Student: The target is the Peptidase M15C domain-containing protein from Ligilactobacillus, or possibly one domain of it: MPGEWSRSEGLHRYDFLRCFRLLNSEIGNDHLRYIHVLHVGFDNQVHEGELVVNKDIADDVLEIFKELYESEYQIEKVRLIDEYDADDEASMSDNNSSAFNFRFISHTTKISKHGMGMAVDINTLYNPYVKTVDGELSIEPANAADYVDWSKDFSHKIGHDDLCYKLFTEHGFEWGGDWTHSKDYQHFEK

The starting design is a 64-residue minibinder: MSMTFEEVKEELIKLIYAKDPTLKSLQKVMNRVFIFIIRTIKTKEEYKEIEDLLEKAIDNFFNQ

Computed backbone of the complex, before any changes:
């Protein structure tokens, strides 16, 4: 399957260097923040999670997670993507909640919101990314087939009446479940 | 399980000498580098060393 798009996907050397320097501008400073949050797991126990987020949303994310924790909102895992070798499918299949993951948007030179640390995914197995490609349903993670029918009720579903939706949107985040051409039910971005 | 400075350098060196690195492999190592920098790097000298290795890995990818 050869072609200029398959190897570099239209990216140039400058695109990588620009993004590296943007996020780590001014030696000794970076635009990313490493934060710790508390969350109640699916085992009803307190866990300490880790996130990397852009400094522009760090205070928002800390406040949102504090309120989710105080309400005993269940989040199974909050682990850095590095624990999954930066593999989104592995992370989502394990129901990991996470934020920073460096990558470009497919076939563009634009870094993703996750690559800028401006997006957070919550309970990803139960809130899949769903789209139709050439008439066929595409589900991420691949093991989320039981959670794609949004007309059904199931545990850990993020809908418009969910505390997670309410808190993130109150802080100015957009929810991927409100998108029209695809649904990313786990995804909040600012 | 955070990576050590030497482990991060080893990952970058592997990409510098890889025969046919993929876009995904480059993005994976860059992601590890970002996380390593925010958790660990405290000096301009350390930052510069990582940046130099990353530039070489990027060069190898685009010179294939």
């Amino acid at each position: 399957m050869p072609g200029e798009w398959s190897r570099s996907e239209g990216l140039h050397r400058y695109d990588f260097l620009r993004c590296f320097r943007l996020l780590n501008s001014e030696i000794g400073n970076d635009h990313l923040r490493y934060i710790h949050v508390l969350h109640v797991g699916f085992d009803n126990q307190v866990h300490e999670g880790e996130l990397v987020v852009n400094k522009d949303i760090a205070d928002d994310v800390l406040e949102i997670f504090k309120e989710l924790y105080e309400s005993e909102y269940q989040i199974e895992k909050v682990r850095l993507i590095d624990e999954y070798d930066a593999d989104d499918e592995a992370s989502m299949s394990d129901n990991n909640s996470s934020a920073f993951n460096f990558r470009f948007i497919s076939h563009t030179t634009k870094i993703s919101k996750h690559g800028m640390g401006m997006a957070v995914d919550i309970n990803t197995l139960y809130n899949p990314y769903v789209k139709t490609v050439d008439g066929e349903l595409s589900i991420e993670p691949a093991n989320a087939a039981d959670y794609v029918d949004w007309s059904k009720d199931f545990s850990h579903k993020i809908g418009h009446d969910d505390l997670c939706y309410k808190l993130f949107t109150e802080h100015g985040f957009e929810w991927g479940g409100d998108w029209t051409h695809s649904k990313d039910y786990q995804h909040f971005e600012k | 399980m955070s990576m050590t400075f030497e482990e991060v350098k080893e990952e970058l060196i592997k990409l510098i000498y890889a025969k046919d690195p993929t876009l995904k492999s480059l993005q994976k190592v860059m992601n590890r580098v970002f996380i390593f920098i925010i958790r660990t790097i405290k000096t301009k000298e350390e930052y510069k060393e990582i940046e130099d290795l990353l530039e070489k890995a990027i060069d190898n990818f685009f010179n294939q």

Where do they meet?

Tutor: The binder's second and third helices cover a hydrophobic patch formed by the target's Phe16, Phe20, Phe100 and Phe102. Along one edge are the target's Arg7, Arg13 and Arg21, and along another its acidic Glu50, Asp82 and Asp85. All structures and outcomes here are computed, with no affinity measured. Every mutation is in the binder, and each mutant is compared with the parent, the best design so far.

Student: What happens on changing aspartate 20 to asparagine, in the loop before the second helix?

Tutor: The mutation is predicted to be tolerated, and the parent stays. Asp20 forms a salt bridge with the target's Arg7, whereas neutral Asn20 finds no lasting partner. Binder Gln27 also loses a hydrogen bond to the backbone of target Phe104. Neither interaction seems essential.

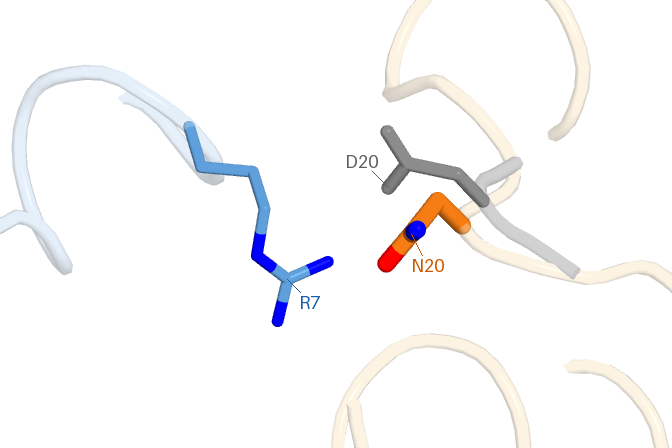
Aspartate 20 to asparagine near target Arg7, with the old side chain in gray, the new one in orange and target residues in blue. Only one of the repeated predictions is pictured each time, with dashes for its possible hydrogen bonds; some don't hold up in repeat predictions, and the text doesn't count them.

Student: And glutamate 51 to phenylalanine, in the third helix?

Tutor: Predicted binding hardly changes, so it is not kept. Glu51 lies against the target's Phe20 and pairs with its Arg21. Phe51 retains only the Phe20 contact, and binder Glu55 loses its own bridge to Arg21. Either the ring compensates or those bridges contribute little.

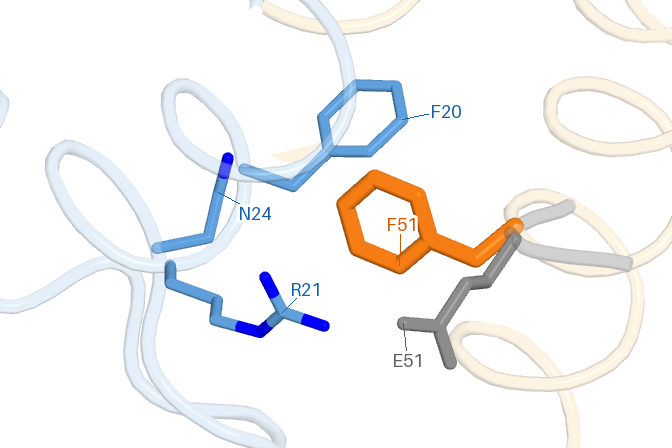
Glutamate 51 to phenylalanine, with target Phe20, Arg21 and Asn24.

Student: What about tyrosine 47 to phenylalanine, in the same helix?

Tutor: This too is predicted to be tolerated, without displacing the parent. Removing the hydroxyl removes a hydrogen bond to the backbone of target Asn24. The ring still rests on the target's Phe20 and Asn24, while trading Ile27 for Glu26, so the hydroxyl appears dispensable.

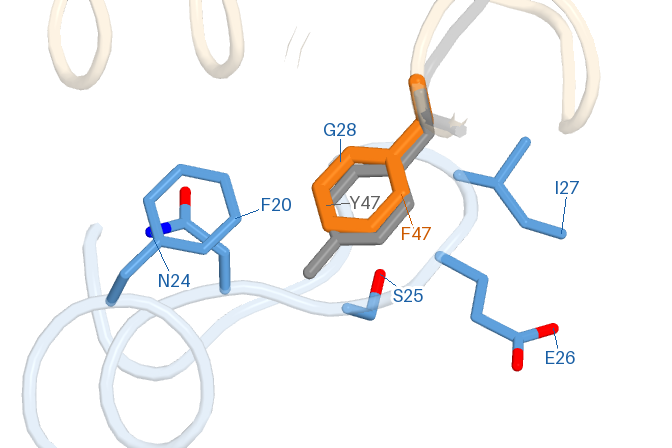
Tyrosine 47 to phenylalanine, with target Phe20, Asn24, Glu26 and Ile27.

Student: How does lysine 28 to histidine fare, in the second helix?

Tutor: That mutant is a poorer predicted binder. Lys28 lies against the target's Asp85; His28 instead hydrogen-bonds to that residue's backbone and touches Ala86. A long, positive side chain may suit this acidic loop better than a mostly neutral ring, even one that adds a hydrogen bond.

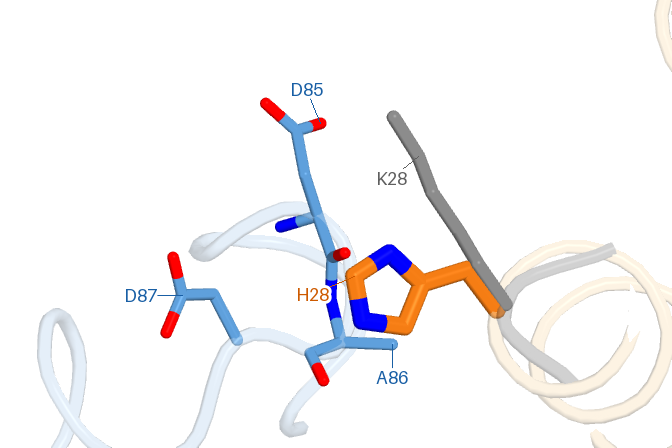
Lysine 28 to histidine, with target Asp85, Ala86 and Asp87.

Student: What of arginine 32 to histidine, a turn further along?

Tutor: It is predicted to make little difference, and the parent stands. Arg32 forms salt bridges with the target's Asp82 and Asp85, while His32 merely touches Asp82. Exposed charge pairs often add little because water competes for them, but the contacts leave the contrast with position 28 unexplained.

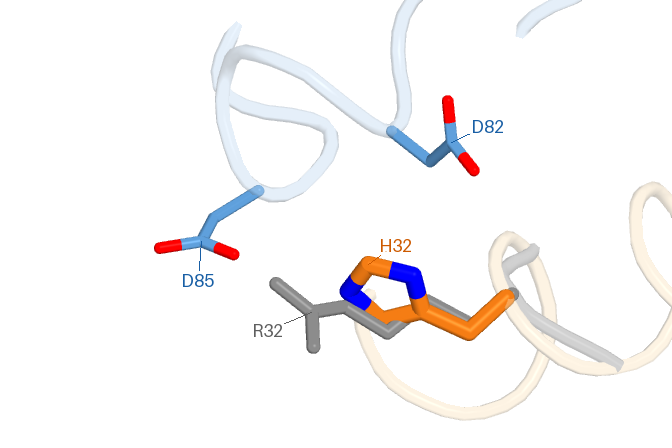
Arginine 32 to histidine, with target Asp82 and Asp85.

Student: What does phenylalanine 34 to isoleucine do, in that same helix?

Tutor: It is predicted to improve binding, and this mutant becomes the parent. Phe34 sits among the target's Phe20, Leu23, Asn24, Phe100 and Phe102. Ile34 keeps all of these except Leu23, and binder Met30 now reaches target Phe20 too. A smaller, still hydrophobic side chain may let the helix settle more comfortably into this aromatic pocket.

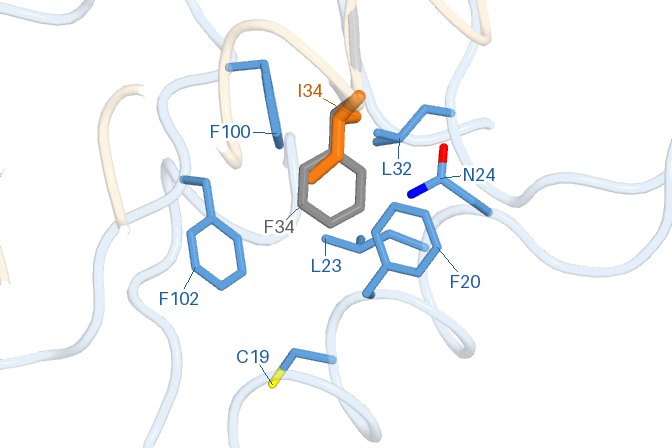
Phenylalanine 34 to isoleucine, with target Phe20, Leu23, Asn24, Phe100 and Phe102.

Student: With Ile34 in place, what about arginine 39 to lysine?

Tutor: Predicted binding is about level, so Arg39 stays. From the second helix, the arginine packs against the target's Tyr34 and Leu80, hydrogen-bonds to Tyr34 and pairs with Glu50. Lysine gives up the hydrogen bond and Leu80 but preserves the Tyr34 packing and the salt bridge, which apparently suffice.

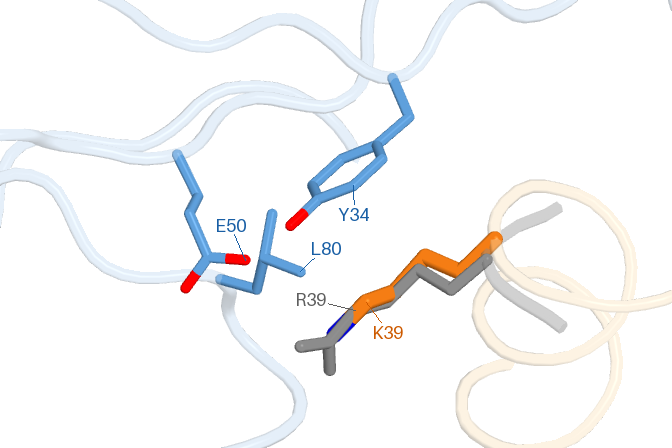
Arginine 39 to lysine, with target Tyr34, Glu50 and Leu80.

Student: And phenylalanine 61 to leucine, near the end of the third helix?

Tutor: The mutation is predicted to impair binding. Both residues make a backbone hydrogen bond to the target's Arg7, but only phenylalanine also packs against Arg7 and Ser8. Its broad, flat ring probably covers a surface that leucine cannot.

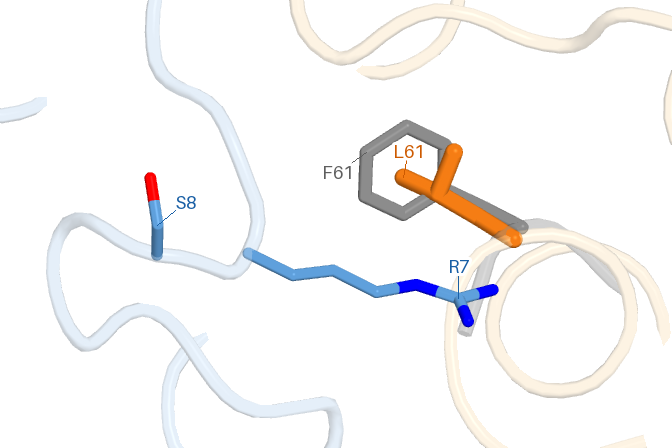
Phenylalanine 61 to leucine, with target Arg7 and Ser8.

Student: How does isoleucine 34 to asparagine compare with the parent?

Tutor: It gives a poorer predicted binder. Asn34 hydrogen-bonds to the target's Asn24 and still touches Phe100, but loses isoleucine's contacts with Phe20 and Phe102. An amide is costly to pull out of water, and the new bond seems not to repay that cost and the lost packing.

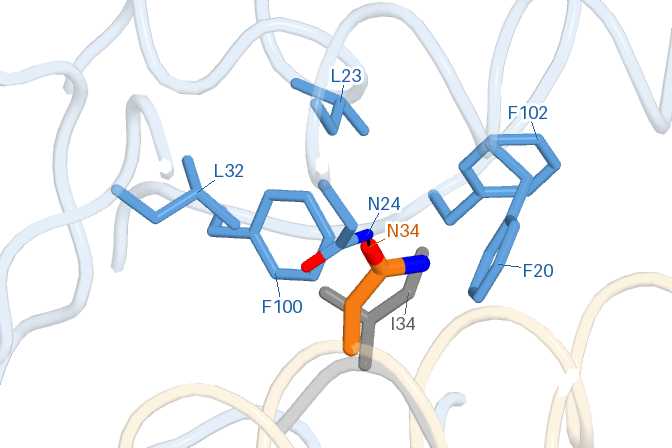
Isoleucine 34 to asparagine, with target Phe20, Asn24, Phe100 and Phe102.

Student: What about arginine 39 to glutamate?

Tutor: That is predicted to be damaging. Glu39 still lies against the target's Tyr34, but the hydrogen bond, the Leu80 contact and the bridge to Glu50 disappear. Lysine manages without the first two, so the likely problem is charge: an acid now sits near an acid.

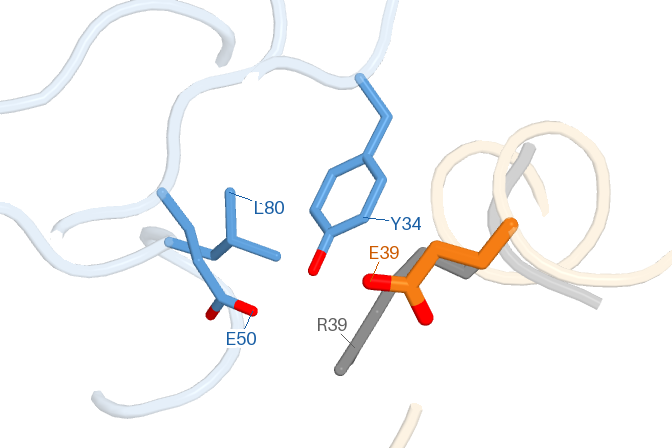
Arginine 39 to glutamate, with target Tyr34, Glu50 and Leu80.

Student: And aspartate 20 to glutamate?

Tutor: This one is predicted to be tolerated, leaving the parent as it is. In the current parent, Asp20 only grazes the target's Arg7, and the longer Glu20 makes no persistent contact. As with asparagine, there seems to be little to lose.

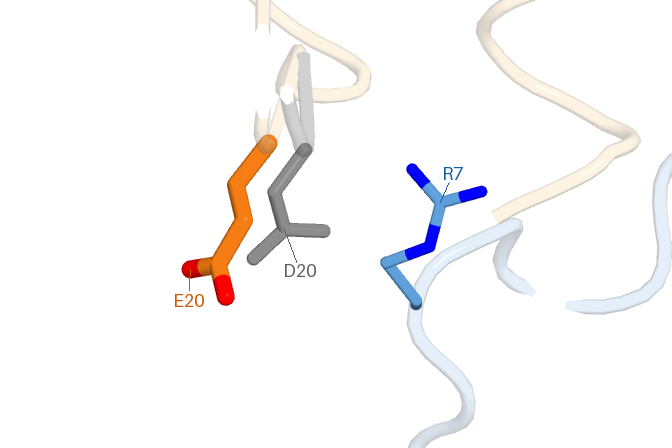
Aspartate 20 to glutamate, with target Arg7.

Student: What happens with isoleucine 34 to glutamine?

Tutor: The mutant is a far poorer predicted binder. Gln34 hydrogen-bonds to the target's Asn24 and touches Leu32 and Phe100, but leaves Phe20 and Phe102. Binder Met30 also loses target Phe20. Again a polar group appears ill suited to this pocket, and glutamine's extra length may disturb the surrounding packing more than asparagine does.

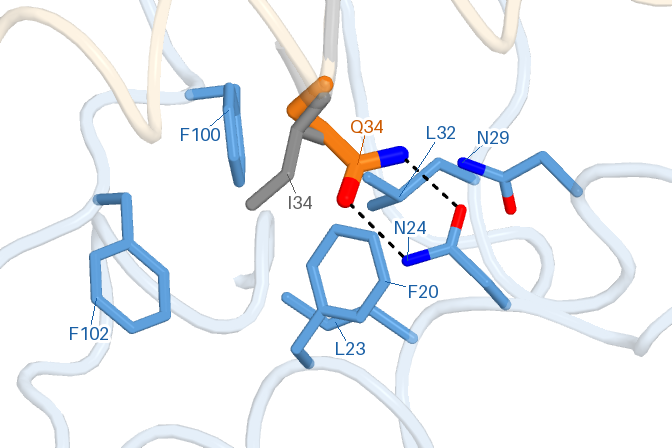
Isoleucine 34 to glutamine, with target Phe20, Asn24, Leu32, Phe100 and Phe102.

Student: How about tyrosine 47 to aspartate?

Tutor: It is predicted to impair binding. Tyr47 spans the target's Phe20, Asn24 and Ile27, whereas the short, charged Asp47 scarcely reaches Asn24. Since phenylalanine does about as well as tyrosine, the ring's packing is probably what this position supplies.

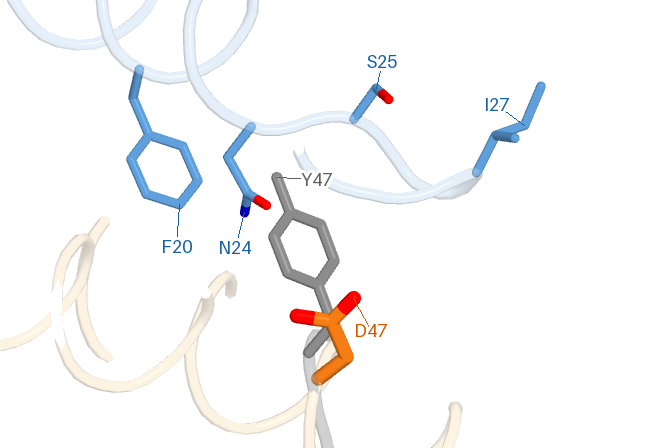
Tyrosine 47 to aspartate, with target Phe20, Asn24 and Ile27.

Student: And leucine 23 to histidine, at the start of the second helix?

Tutor: A poorer predicted binder results. The binder's Leu23 nestles against the target's Ser8, Glu9, Leu11 and Phe16, and His23 holds on to Leu11 alone. A flat, polar ring presumably fills this partly hydrophobic corner less well than a branched aliphatic chain.

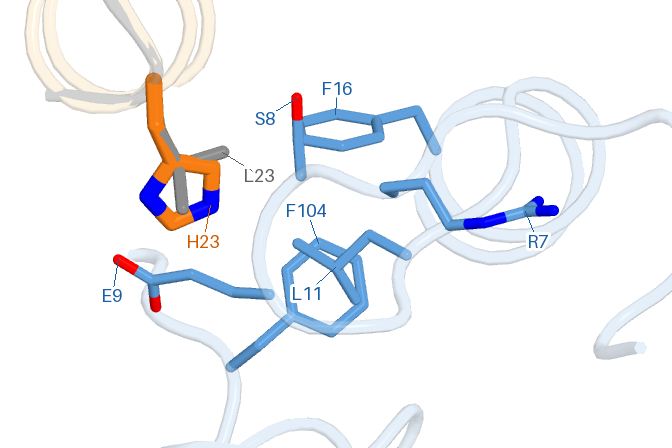
Leucine 23 to histidine, with target Ser8, Glu9, Leu11 and Phe16.

Student: What does glutamine 27 to asparagine do, in the same helix?

Tutor: It is predicted to be severely damaging. In the parent, Gln27 packs against the target's Phe16; the mutant cannot be placed reliably on the target, so it has no contacts to compare. Asparagine is shorter and less favorable in a helix, but whether either explains so large a drop is uncertain.

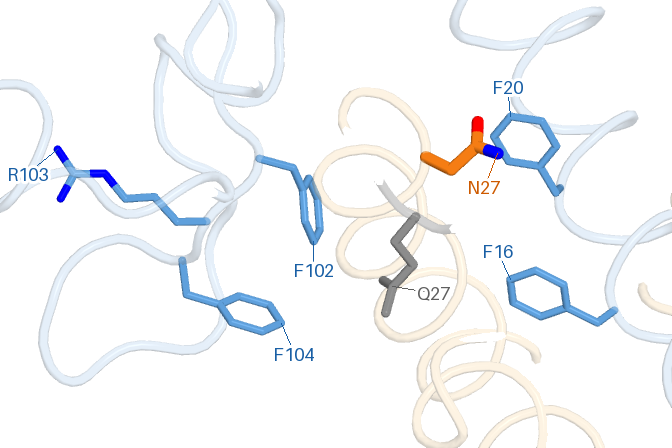
Glutamine 27 to asparagine, with target Phe16, Phe102, Arg103 and Phe104.

Student: What about aspartate 20 to tyrosine?

Tutor: This is predicted to impair binding greatly. No trustworthy arrangement of the complex emerges, and Asp20's faint contact with target Arg7 does not explain why. Asparagine and glutamate are both accepted here, so the bulky ring may crowd the interface or distort the binder's loop.

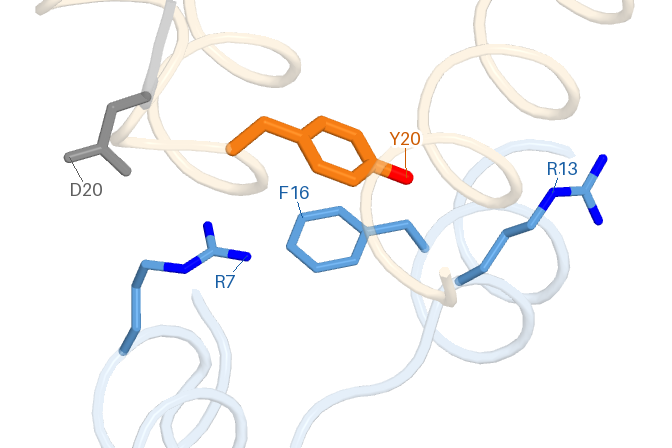
Aspartate 20 to tyrosine, laid onto the parent's pose, with target Arg7, Arg13 and Phe16.

Student: And asparagine 31 to threonine, in the middle of the second helix?

Tutor: The mutation is predicted to be advantageous, and it joins Ile34 in the new parent. Like asparagine, Thr31 touches the target's Ala86 and Asn101 and hydrogen-bonds to Asn101 and the backbone of Phe102. Its packing shifts from Phe102 to Phe100, while binder Gln27 gains contacts with target Phe102 and Arg103. Threonine may fit because its hydroxyl preserves the polar bonds while its methyl group suits the aromatic surroundings.

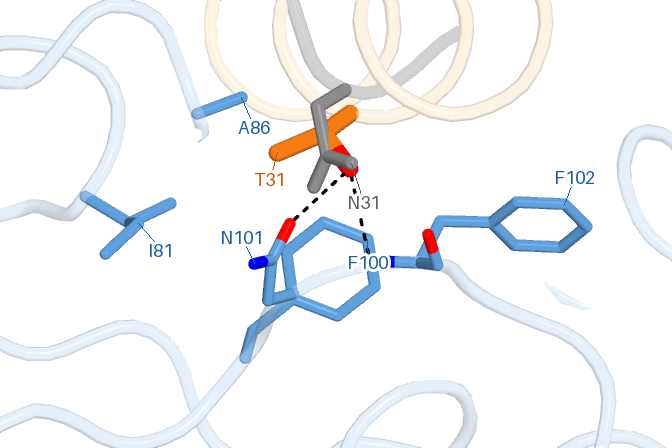
Asparagine 31 to threonine, with target Ala86, Phe100, Asn101 and Phe102.

Student: What about lysine 24 to threonine, early in that helix?

Tutor: That mutant is a much poorer predicted binder and is not kept. Lys24 only brushes the target's Asp87, yet with threonine the binder's position becomes uncertain. Lost attraction to the acidic loop or a less stable helix could contribute, but the contacts alone do not account for it.

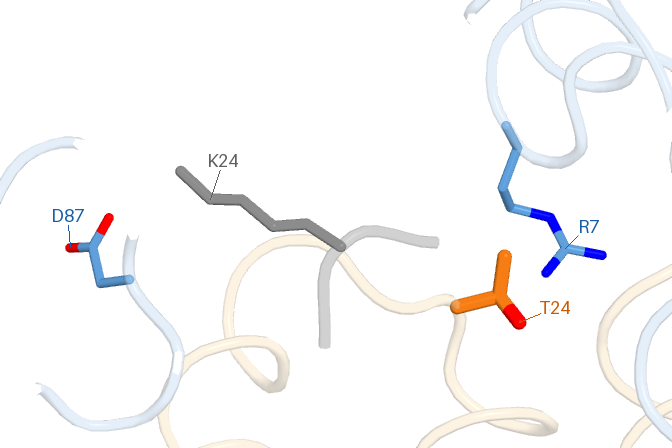
Lysine 24 to threonine, laid onto the parent's pose, with target Arg7 and Asp87.

Student: Which design is best overall?

Tutor: The one combining phenylalanine 34 to isoleucine with asparagine 31 to threonine. It is a far better predicted binder than the starting design, and its interface is modelled with confidence. Its sequence is: MSMTFEEVKEELIKLIYAKDPTLKSLQKVMTRVIIFIIRTIKTKEEYKEIEDLLEKAIDNFFNQ

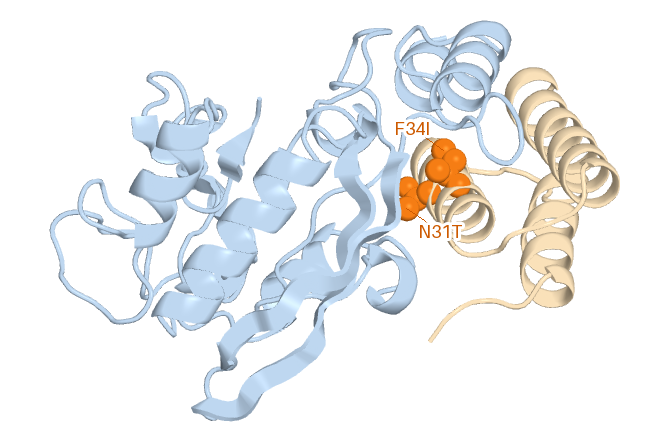
The final complex, with the target in pale blue, the binder in pale orange and the changed side chains, Thr31 and Ile34, as orange spheres.

Student: So what does this target want from a binder?

Tutor: The predictions favor well-fitted hydrophobic packing on its phenylalanine patch. At binder position 34, isoleucine does better than a large ring or an amide. At 31, threonine combines packing with hydrogen bonds to the target's Asn101 and Phe102. They also favor leucine at 23 and aromatic rings at 47 and 61. The binder's Met30, Leu54, Ile58 and Phe62 line the modelled hydrophobic surface too, though no mutant tests them.

Around the edge, the predictions favor a positive side chain at 39, facing the target's Glu50, and keeping the binder's Lys28, Lys24 and Gln27, the latter two for unclear reasons. The salt bridges made by binder positions 20, 32 and 51 appear optional. The predictions argue against amides at 34, acids at 39 or 47, histidine at 23 or 28, a bulky ring at 20, and trading away hydrophobic packing for an extra hydrogen bond.